The target was general stress protein 16U.

Target sequence: MTISLAKGQKVDLTKTNPGLSKVVVGLGWDTNKYDGGHDFDLDSSVFLLDAAGKCASPNDFIFYNQLEGGNGSVVHSGDNLTGAGEGDDENVKVNLSAVPANIDKISFVITIHDAEARSQNFGQVSNAFVRIVNEETNEELIRYDLAEDFSIETAIIAGELYRHNGEWKFSAIGSGYQGGLARIATDYGLQVG

Starting minibinder sequence: DETEEERARRRRERARERKRILFVNVLRIEYPNMSAKDKVKAVDEWLDDPEAQKTFDKYLPDMKDKKIRKEFKKEMIEGLKEYVENQ

All structures and changes in binding described here were predicted by computation, and none was observed in an experiment.

## Step 1: R18K/K19N

The double mutation R18K/K19N reduced predicted binding relative to the starting design, which remained the parent sequence. It shortened one basic side chain in the binder's first helix and removed the charge from its neighbor. Neither design could be placed reliably on the target, so no contact explained the loss.

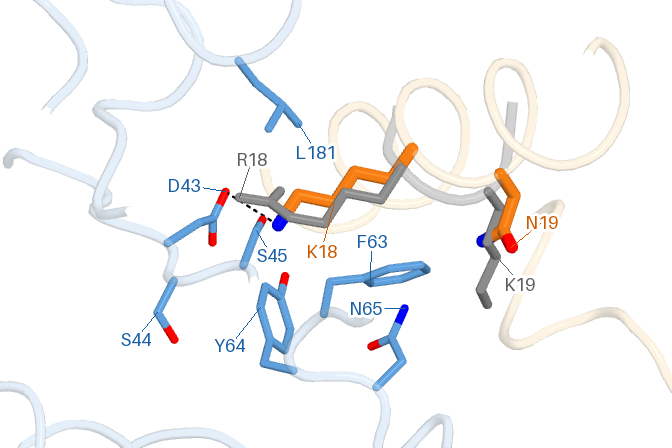
R18K/K19N near target Asp43, Phe63 and Asn65, with old side chains in gray, new ones in orange and target residues in blue. Only one of the repeated predictions is pictured each time, with dashes for its possible hydrogen bonds; the description keeps to bonds found in a majority of the models.

## Step 2: E2Q/I21Q

Predicted affinity fell with E2Q/I21Q. The pair neutralized a charge near the binder's amino terminus and made a hydrophobic position in helix 1 polar. Losing nonpolar surface may have mattered, but the binding mode remained uncertain and the two effects could not be separated.

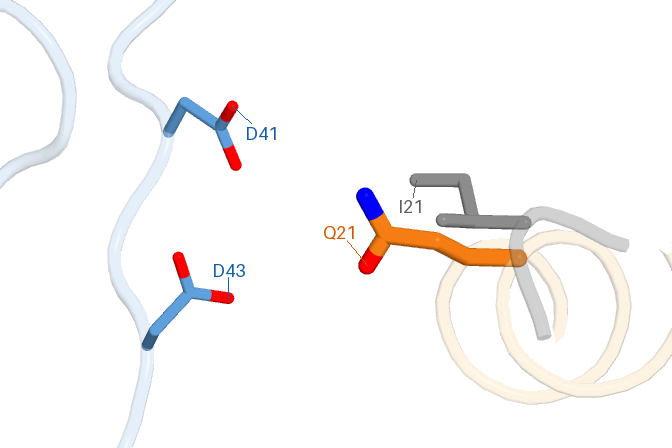
I21Q with target Asp41 and Asp43, the old binder superimposed on the new pose.

## Step 3: N25H

N25H came out behind the parent sequence in the prediction. A small amide in helix 1 gave way to a bulkier imidazole ring. Without a dependable model of either complex, the cause remained open.

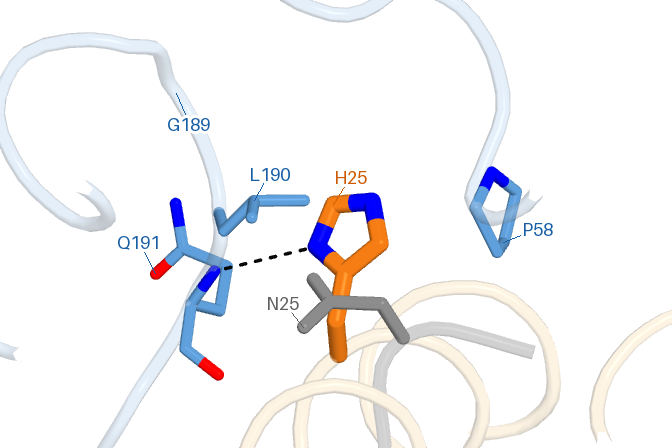
N25H beside target Pro58, Leu190 and Gln191.

## Step 4: E2R/E17R

E2R/E17R was predicted to be harmful. Both mutations reversed a negative charge, one in the binder's opening loop and one in helix 1. The binder still had no well-defined position from which to judge either change.

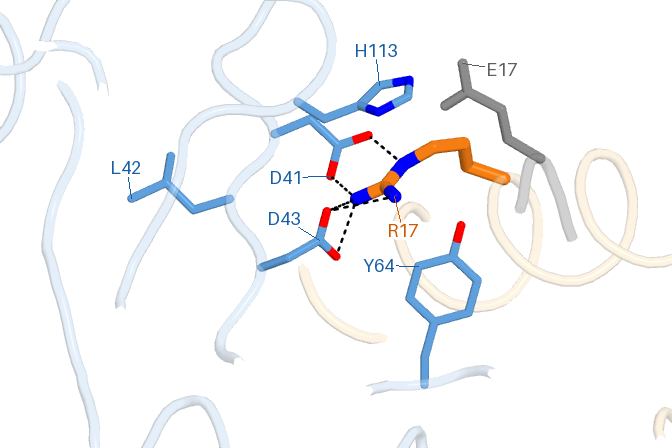
E17R with target Asp41, Asp43 and His113, the old binder overlaid on the new pose.

## Step 5: I21P/D62S

With I21P/D62S, predicted binding was reduced. Proline lacks the backbone amide hydrogen that a helix needs and may have disturbed helix 1, although the loss of a charge at loop position 62 could also have contributed. No trustworthy contacts were available to decide.

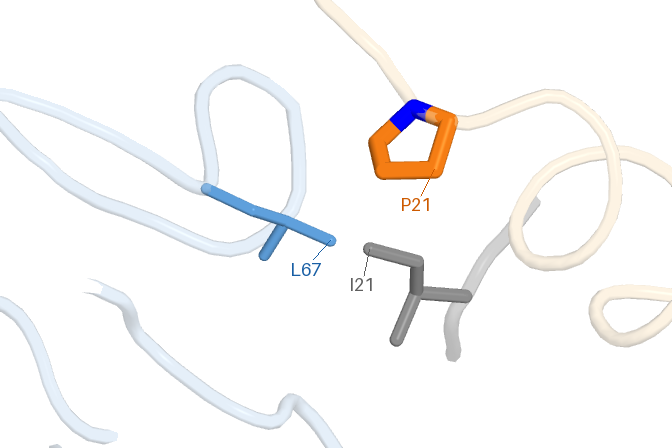
I21P and target Leu67, with the old binder superimposed on the new pose.

## Step 6: N25L/P61L

N25L/P61L lowered predicted affinity, leaving the starting design as the parent sequence. Leucine replaced a polar residue in helix 1 and a rigid proline in a binder loop. The added hydrophobic surface did not settle the binder into a definite orientation.

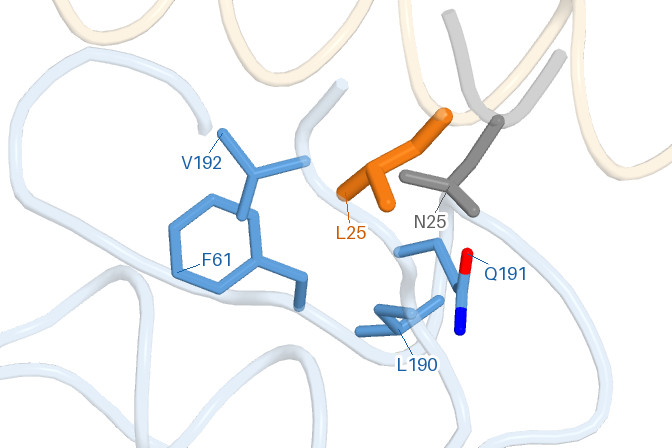
N25L among target Phe61, Leu190, Gln191 and Val192.

## Step 7: R18Q/F56M

R18Q/F56M improved predicted binding, and the variant became the parent sequence. The binder now adopted a well-defined pose. Its Gln18, in helix 1, lay against target Asp43, Phe61, Phe63 and Leu181 and formed hydrogen bonds to target Ser45 and the backbone of Ser44. Binder Met56, in helix 3, made no consistent contact with the target.

Glutamine plausibly fitted this partly hydrophobic site better than the longer arginine. However, Met56 could have acted through the binder's fold, so the gain belonged to the pair.

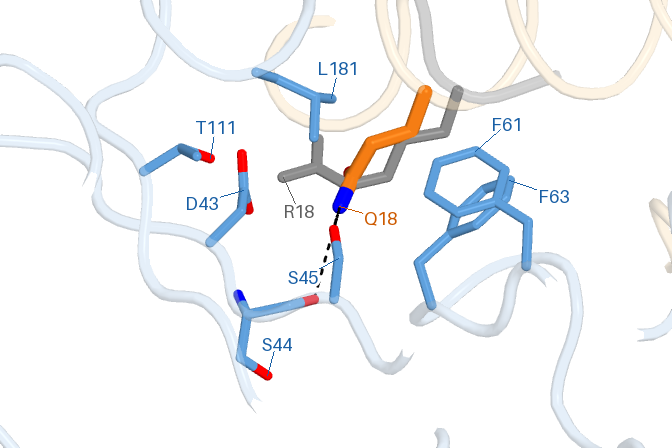
R18Q surrounded by target Asp43, Ser44, Ser45, Phe61, Phe63 and Leu181.

## Step 8: L22Y

L22Y was predicted to destabilize the complex and was not kept. In the parent sequence, Leu22 of helix 1 rested against target Pro58, Phe63 and Gln66. With tyrosine there, the binder's placement became uncertain, which suggested that the larger ring was poorly accommodated in this background.

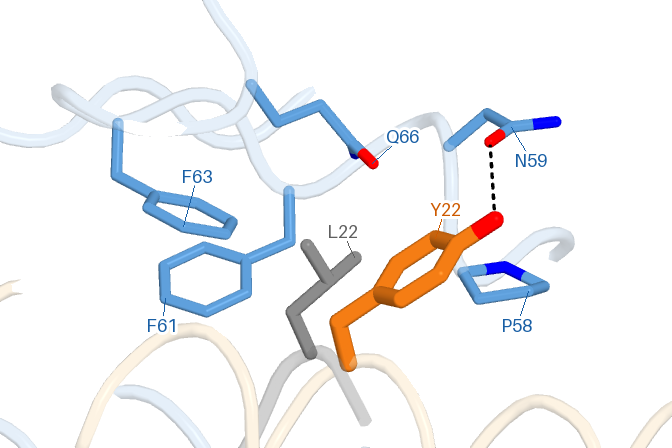
L22Y with target Pro58, Asn59, Phe63 and Gln66.

## Step 9: K19L/L22Y

Predicted affinity rose sharply with K19L/L22Y, and both mutations were carried forward. Binder Lys19 had touched target Phe63 and Asn65, whereas Leu19 contacted only Phe63, a natural partner for a nonpolar side chain. Tyr22 kept the contacts of leucine and also reached target Asn59, forming a hydrogen bond.

The pose shifted. The backbone of binder Ala36 gained a hydrogen bond to target Gln191, and binder Val40 and Met63 met target Gly193 and Asn65, respectively. Binder Gln18 lost its hydrogen bonds to the serines, and Arg14 lost a salt bridge to target Glu90.

Because this variant differed from that of step 8 only at position 19, the comparison showed that Leu19 was strongly preferred to lysine alongside Tyr22. A mutation predicted to be harmful alone could thus belong to a favorable pair.

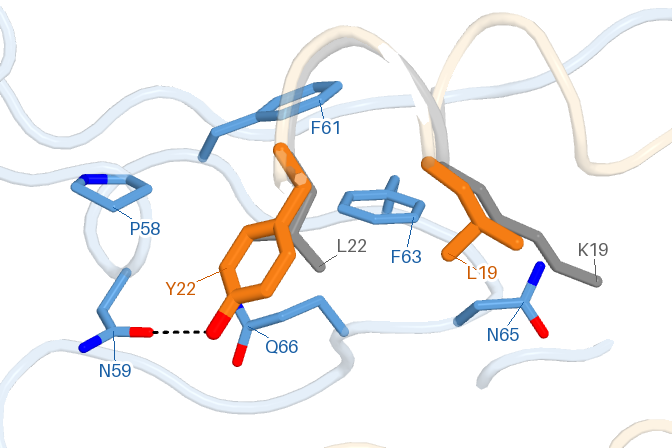
K19L/L22Y beside target Pro58, Asn59, Phe63, Asn65 and Gln66.

## Step 10: N25T/A36L

N25T/A36L came out far behind in the prediction. Binder Asn25 had lain against target Pro58, Leu190 and Gln191, hydrogen bonding to the Gln191 backbone, while Ala36 in helix 2 bonded to the same residue through its own backbone. The variant had no reliable pose. The shorter, branched threonine may have missed its partner, or leucine may have crowded the site.

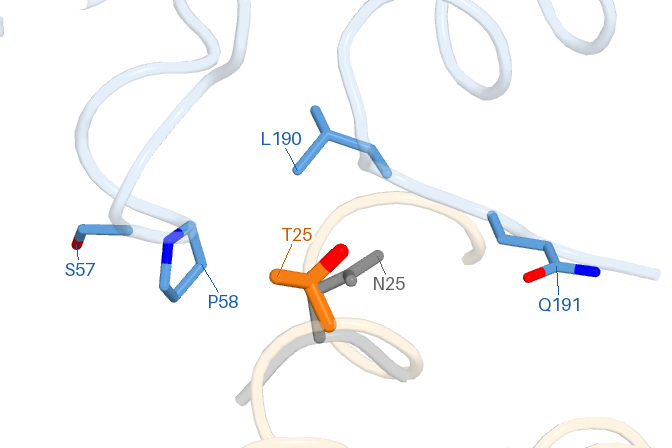
N25T near target Pro58, Leu190 and Gln191.

## Step 11: R14I

R14I reduced predicted binding. Arg14, in binder helix 1, had formed a salt bridge with target Asp43 and a hydrogen bond to the backbone of Leu42. Isoleucine preserved the packing against target Asp41 and His113 but could make neither polar interaction. New polar contacts from binder Arg10, Glu17 and Gln18 apparently did not compensate, suggesting that this acidic patch favored a basic residue at position 14.

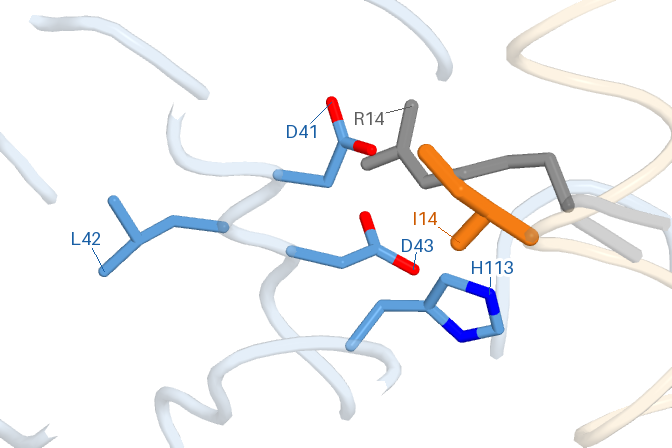
R14I with target Asp41, Leu42, Asp43 and His113.

## Step 12: N25H/R28S

Predicted affinity fell steeply with N25H/R28S. Binder His25 still touched target Pro58 and Leu190 but lost both packing and hydrogen bonding with Gln191. Ser28, a turn further along helix 1, contacted Gln191, which Arg28 had only grazed. The binder shifted, gaining contacts to target Tyr64 and Asp79 while its Glu17 left target Leu181 and its Gln18 left Phe61.

Every replacement of Asn25 had accompanied a predicted loss, consistent with a need for its amide, although only step 3 changed that position alone.

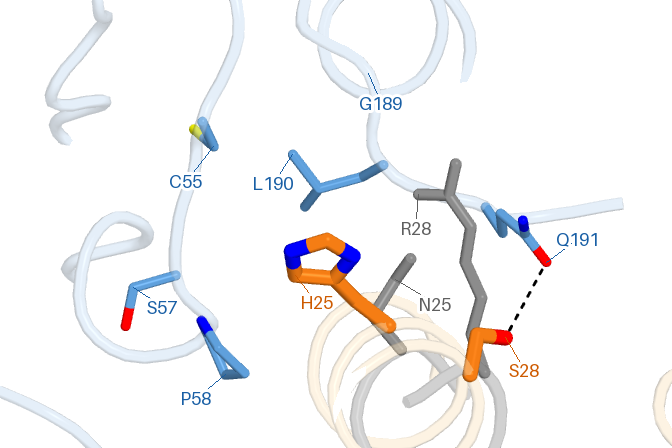
N25H/R28S near target Pro58, Gly189, Leu190 and Gln191.

## Step 13: Q18E

Q18E was predicted to be helpful and entered the parent sequence. Binder Glu18 retained the packing against target Phe61 and Phe63 and added Leu181. Elsewhere, binder Tyr22 gained a hydrogen bond to target Gln66 and binder Lys66 packed against target Glu68, while Arg14 lost its bond to the target backbone.

The new carboxylate lay close to target Asp43, an arrangement that would ordinarily be repulsive. The added contacts may have outweighed this cost, but they did not fully explain the result.

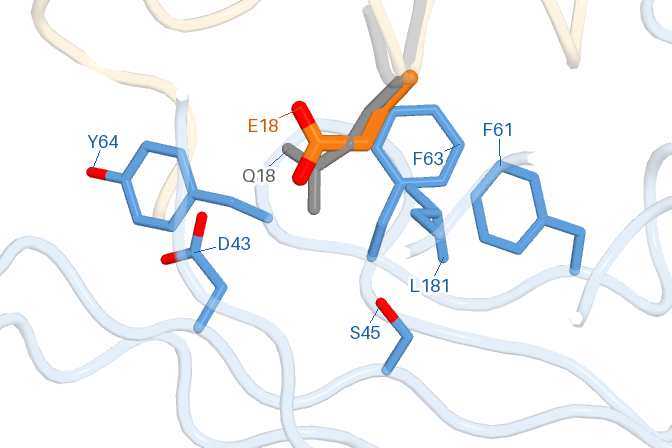
Q18E among target Asp43, Phe61, Phe63 and Leu181.

## Step 14: Y22L

The reversion Y22L greatly reduced predicted binding. Leucine still reached target Pro58, Phe63 and Gln66, but it lost contact with Asn59 and could not replace the hydrogen bonds to Asn59 and Gln66. Binder Lys73 picked up a bond to Asn59, while Arg14 lost a salt bridge to target Asp41. This single mutation isolated the value of Tyr22, which probably came from combining a broad ring with a polar tip.

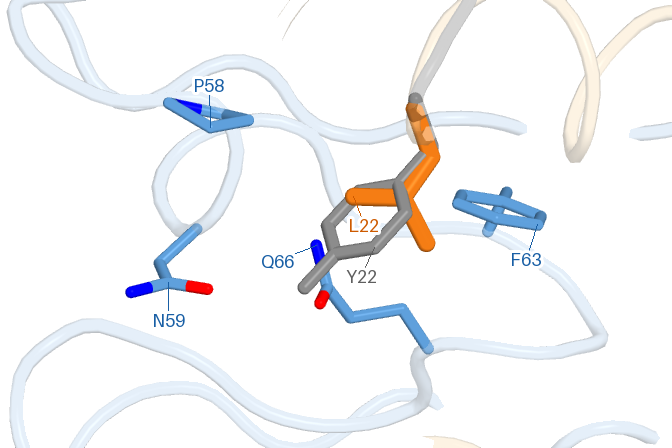
Y22L beside target Pro58, Asn59, Phe63 and Gln66.

## Step 15: A15S

A15S left predicted binding essentially unchanged and was not adopted. Ala15 in helix 1 had only brushed target Asn65. Serine formed a hydrogen bond to it, and binder Leu19 also came into contact with it. The new bond may merely have repaid the cost of removing both polar groups from water.

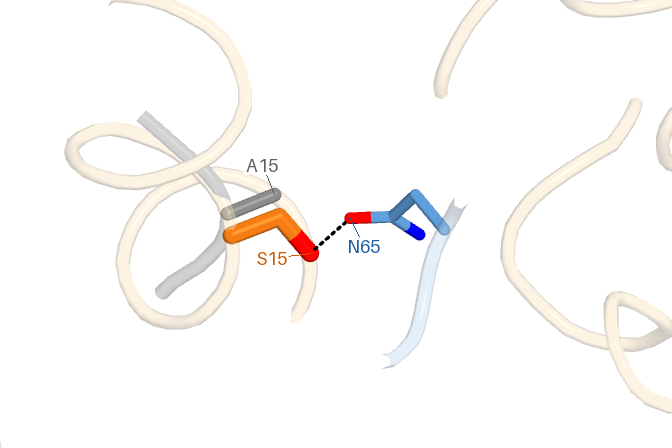
A15S next to target Asn65.

## Step 16: K66R

K66R came out behind the parent sequence in the prediction. At this position in binder helix 4, both lysine and arginine packed against target Glu68 and formed a salt bridge with it. The contacts therefore offered no explanation for the difference.

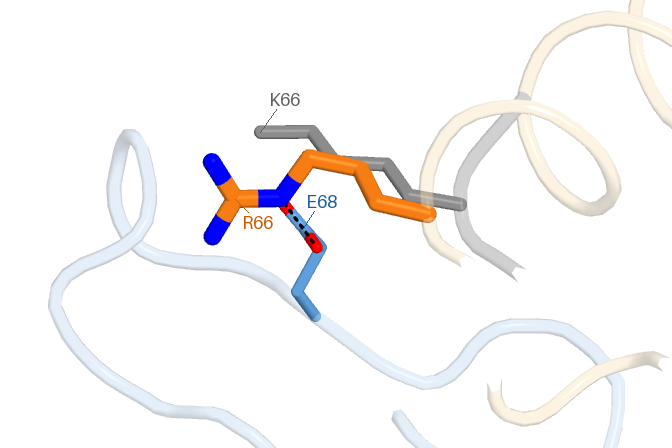
Binder mutation K66R next to target Glu68.

## Step 17: Y22I

Y22I was predicted to destabilize the complex severely. The binder took up a different pose, in which Ile22 touched only target Phe63, giving up the contacts of tyrosine with Pro58, Asn59 and Gln66. As in step 14, an aliphatic side chain appeared to lack the reach and hydrogen bonding that suited this site.

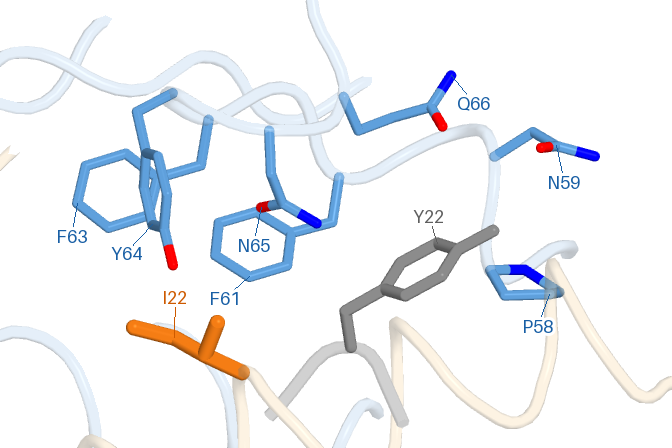
Y22I with target Pro58, Asn59, Phe63 and Gln66.

## Step 18: E18D/L19F

Predicted affinity fell with E18D/L19F. The shorter binder Asp18 remained near the negative charge of target Asp43 but no longer reached Leu181, while Phe19 touched target Asn65 as well as Phe63. Hydrogen bonds from binder Arg20 to the backbone of target Val192, and from binder Ala36 to target Gln191, disappeared. Either reduced packing at position 18 or extra bulk at position 19 could have been responsible.

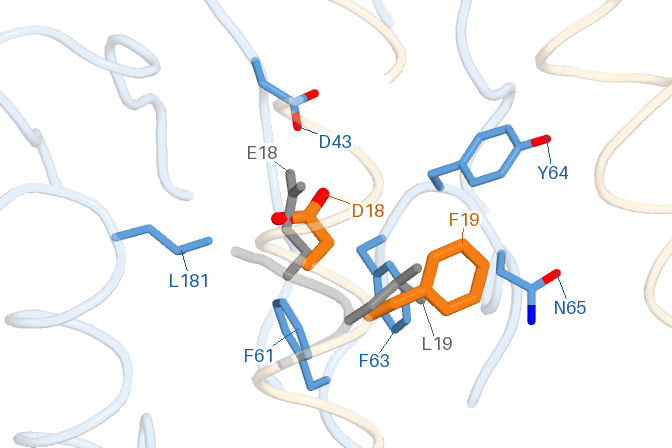
E18D/L19F among target Asp43, Phe61, Phe63, Asn65 and Leu181.

## What the predictions favored

The best design was that of step 13. It carried R18E/K19L/L22Y/F56M relative to the starting design and came out far ahead of it in the prediction.

Final sequence: DETEEERARRRRERAREELRIYFVNVLRIEYPNMSAKDKVKAVDEWLDDPEAQKTMDKYLPDMKDKKIRKEFKKEMIEGLKEYVENQ

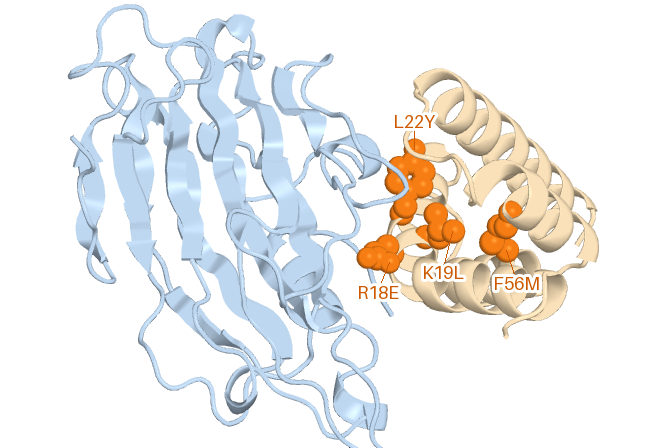
The whole final complex, with the target in pale blue, the binder in pale orange and side chains that differ from the start as orange spheres.

The predictions favored a binder that laid one helix across the target's hydrophobic Pro58, Phe61, Phe63, Leu181 and Leu190 while satisfying the polar groups around them. The clearest preference was for tyrosine at binder position 22, hydrogen bonded to target Asn59 and Gln66 and accompanied by leucine at position 19. Position 18 did best with glutamate, which reached target Leu181, and position 14 with arginine, which paired with target Asp41 and Asp43.

Binder Ile21 supplied nonpolar packing against target Phe61, Leu181, Ala185, Leu190 and Val192, and Asn25 offered a small amide to the Gln191 backbone, although the evidence for both came mostly from double mutations. Outside that helix, binder Lys64 formed a salt bridge with target Asp79, and binder Lys66 and Arg69 did so with target Glu68.

The predictions disfavored replacing binder Tyr22 or Arg14 with an aliphatic residue, Asn25 with histidine, or Lys66 with arginine. Variants with glutamine or proline at position 21, or with Asp18 and Phe19 together, also fell behind, and an extra hydrogen bond from position 15 brought no predicted benefit.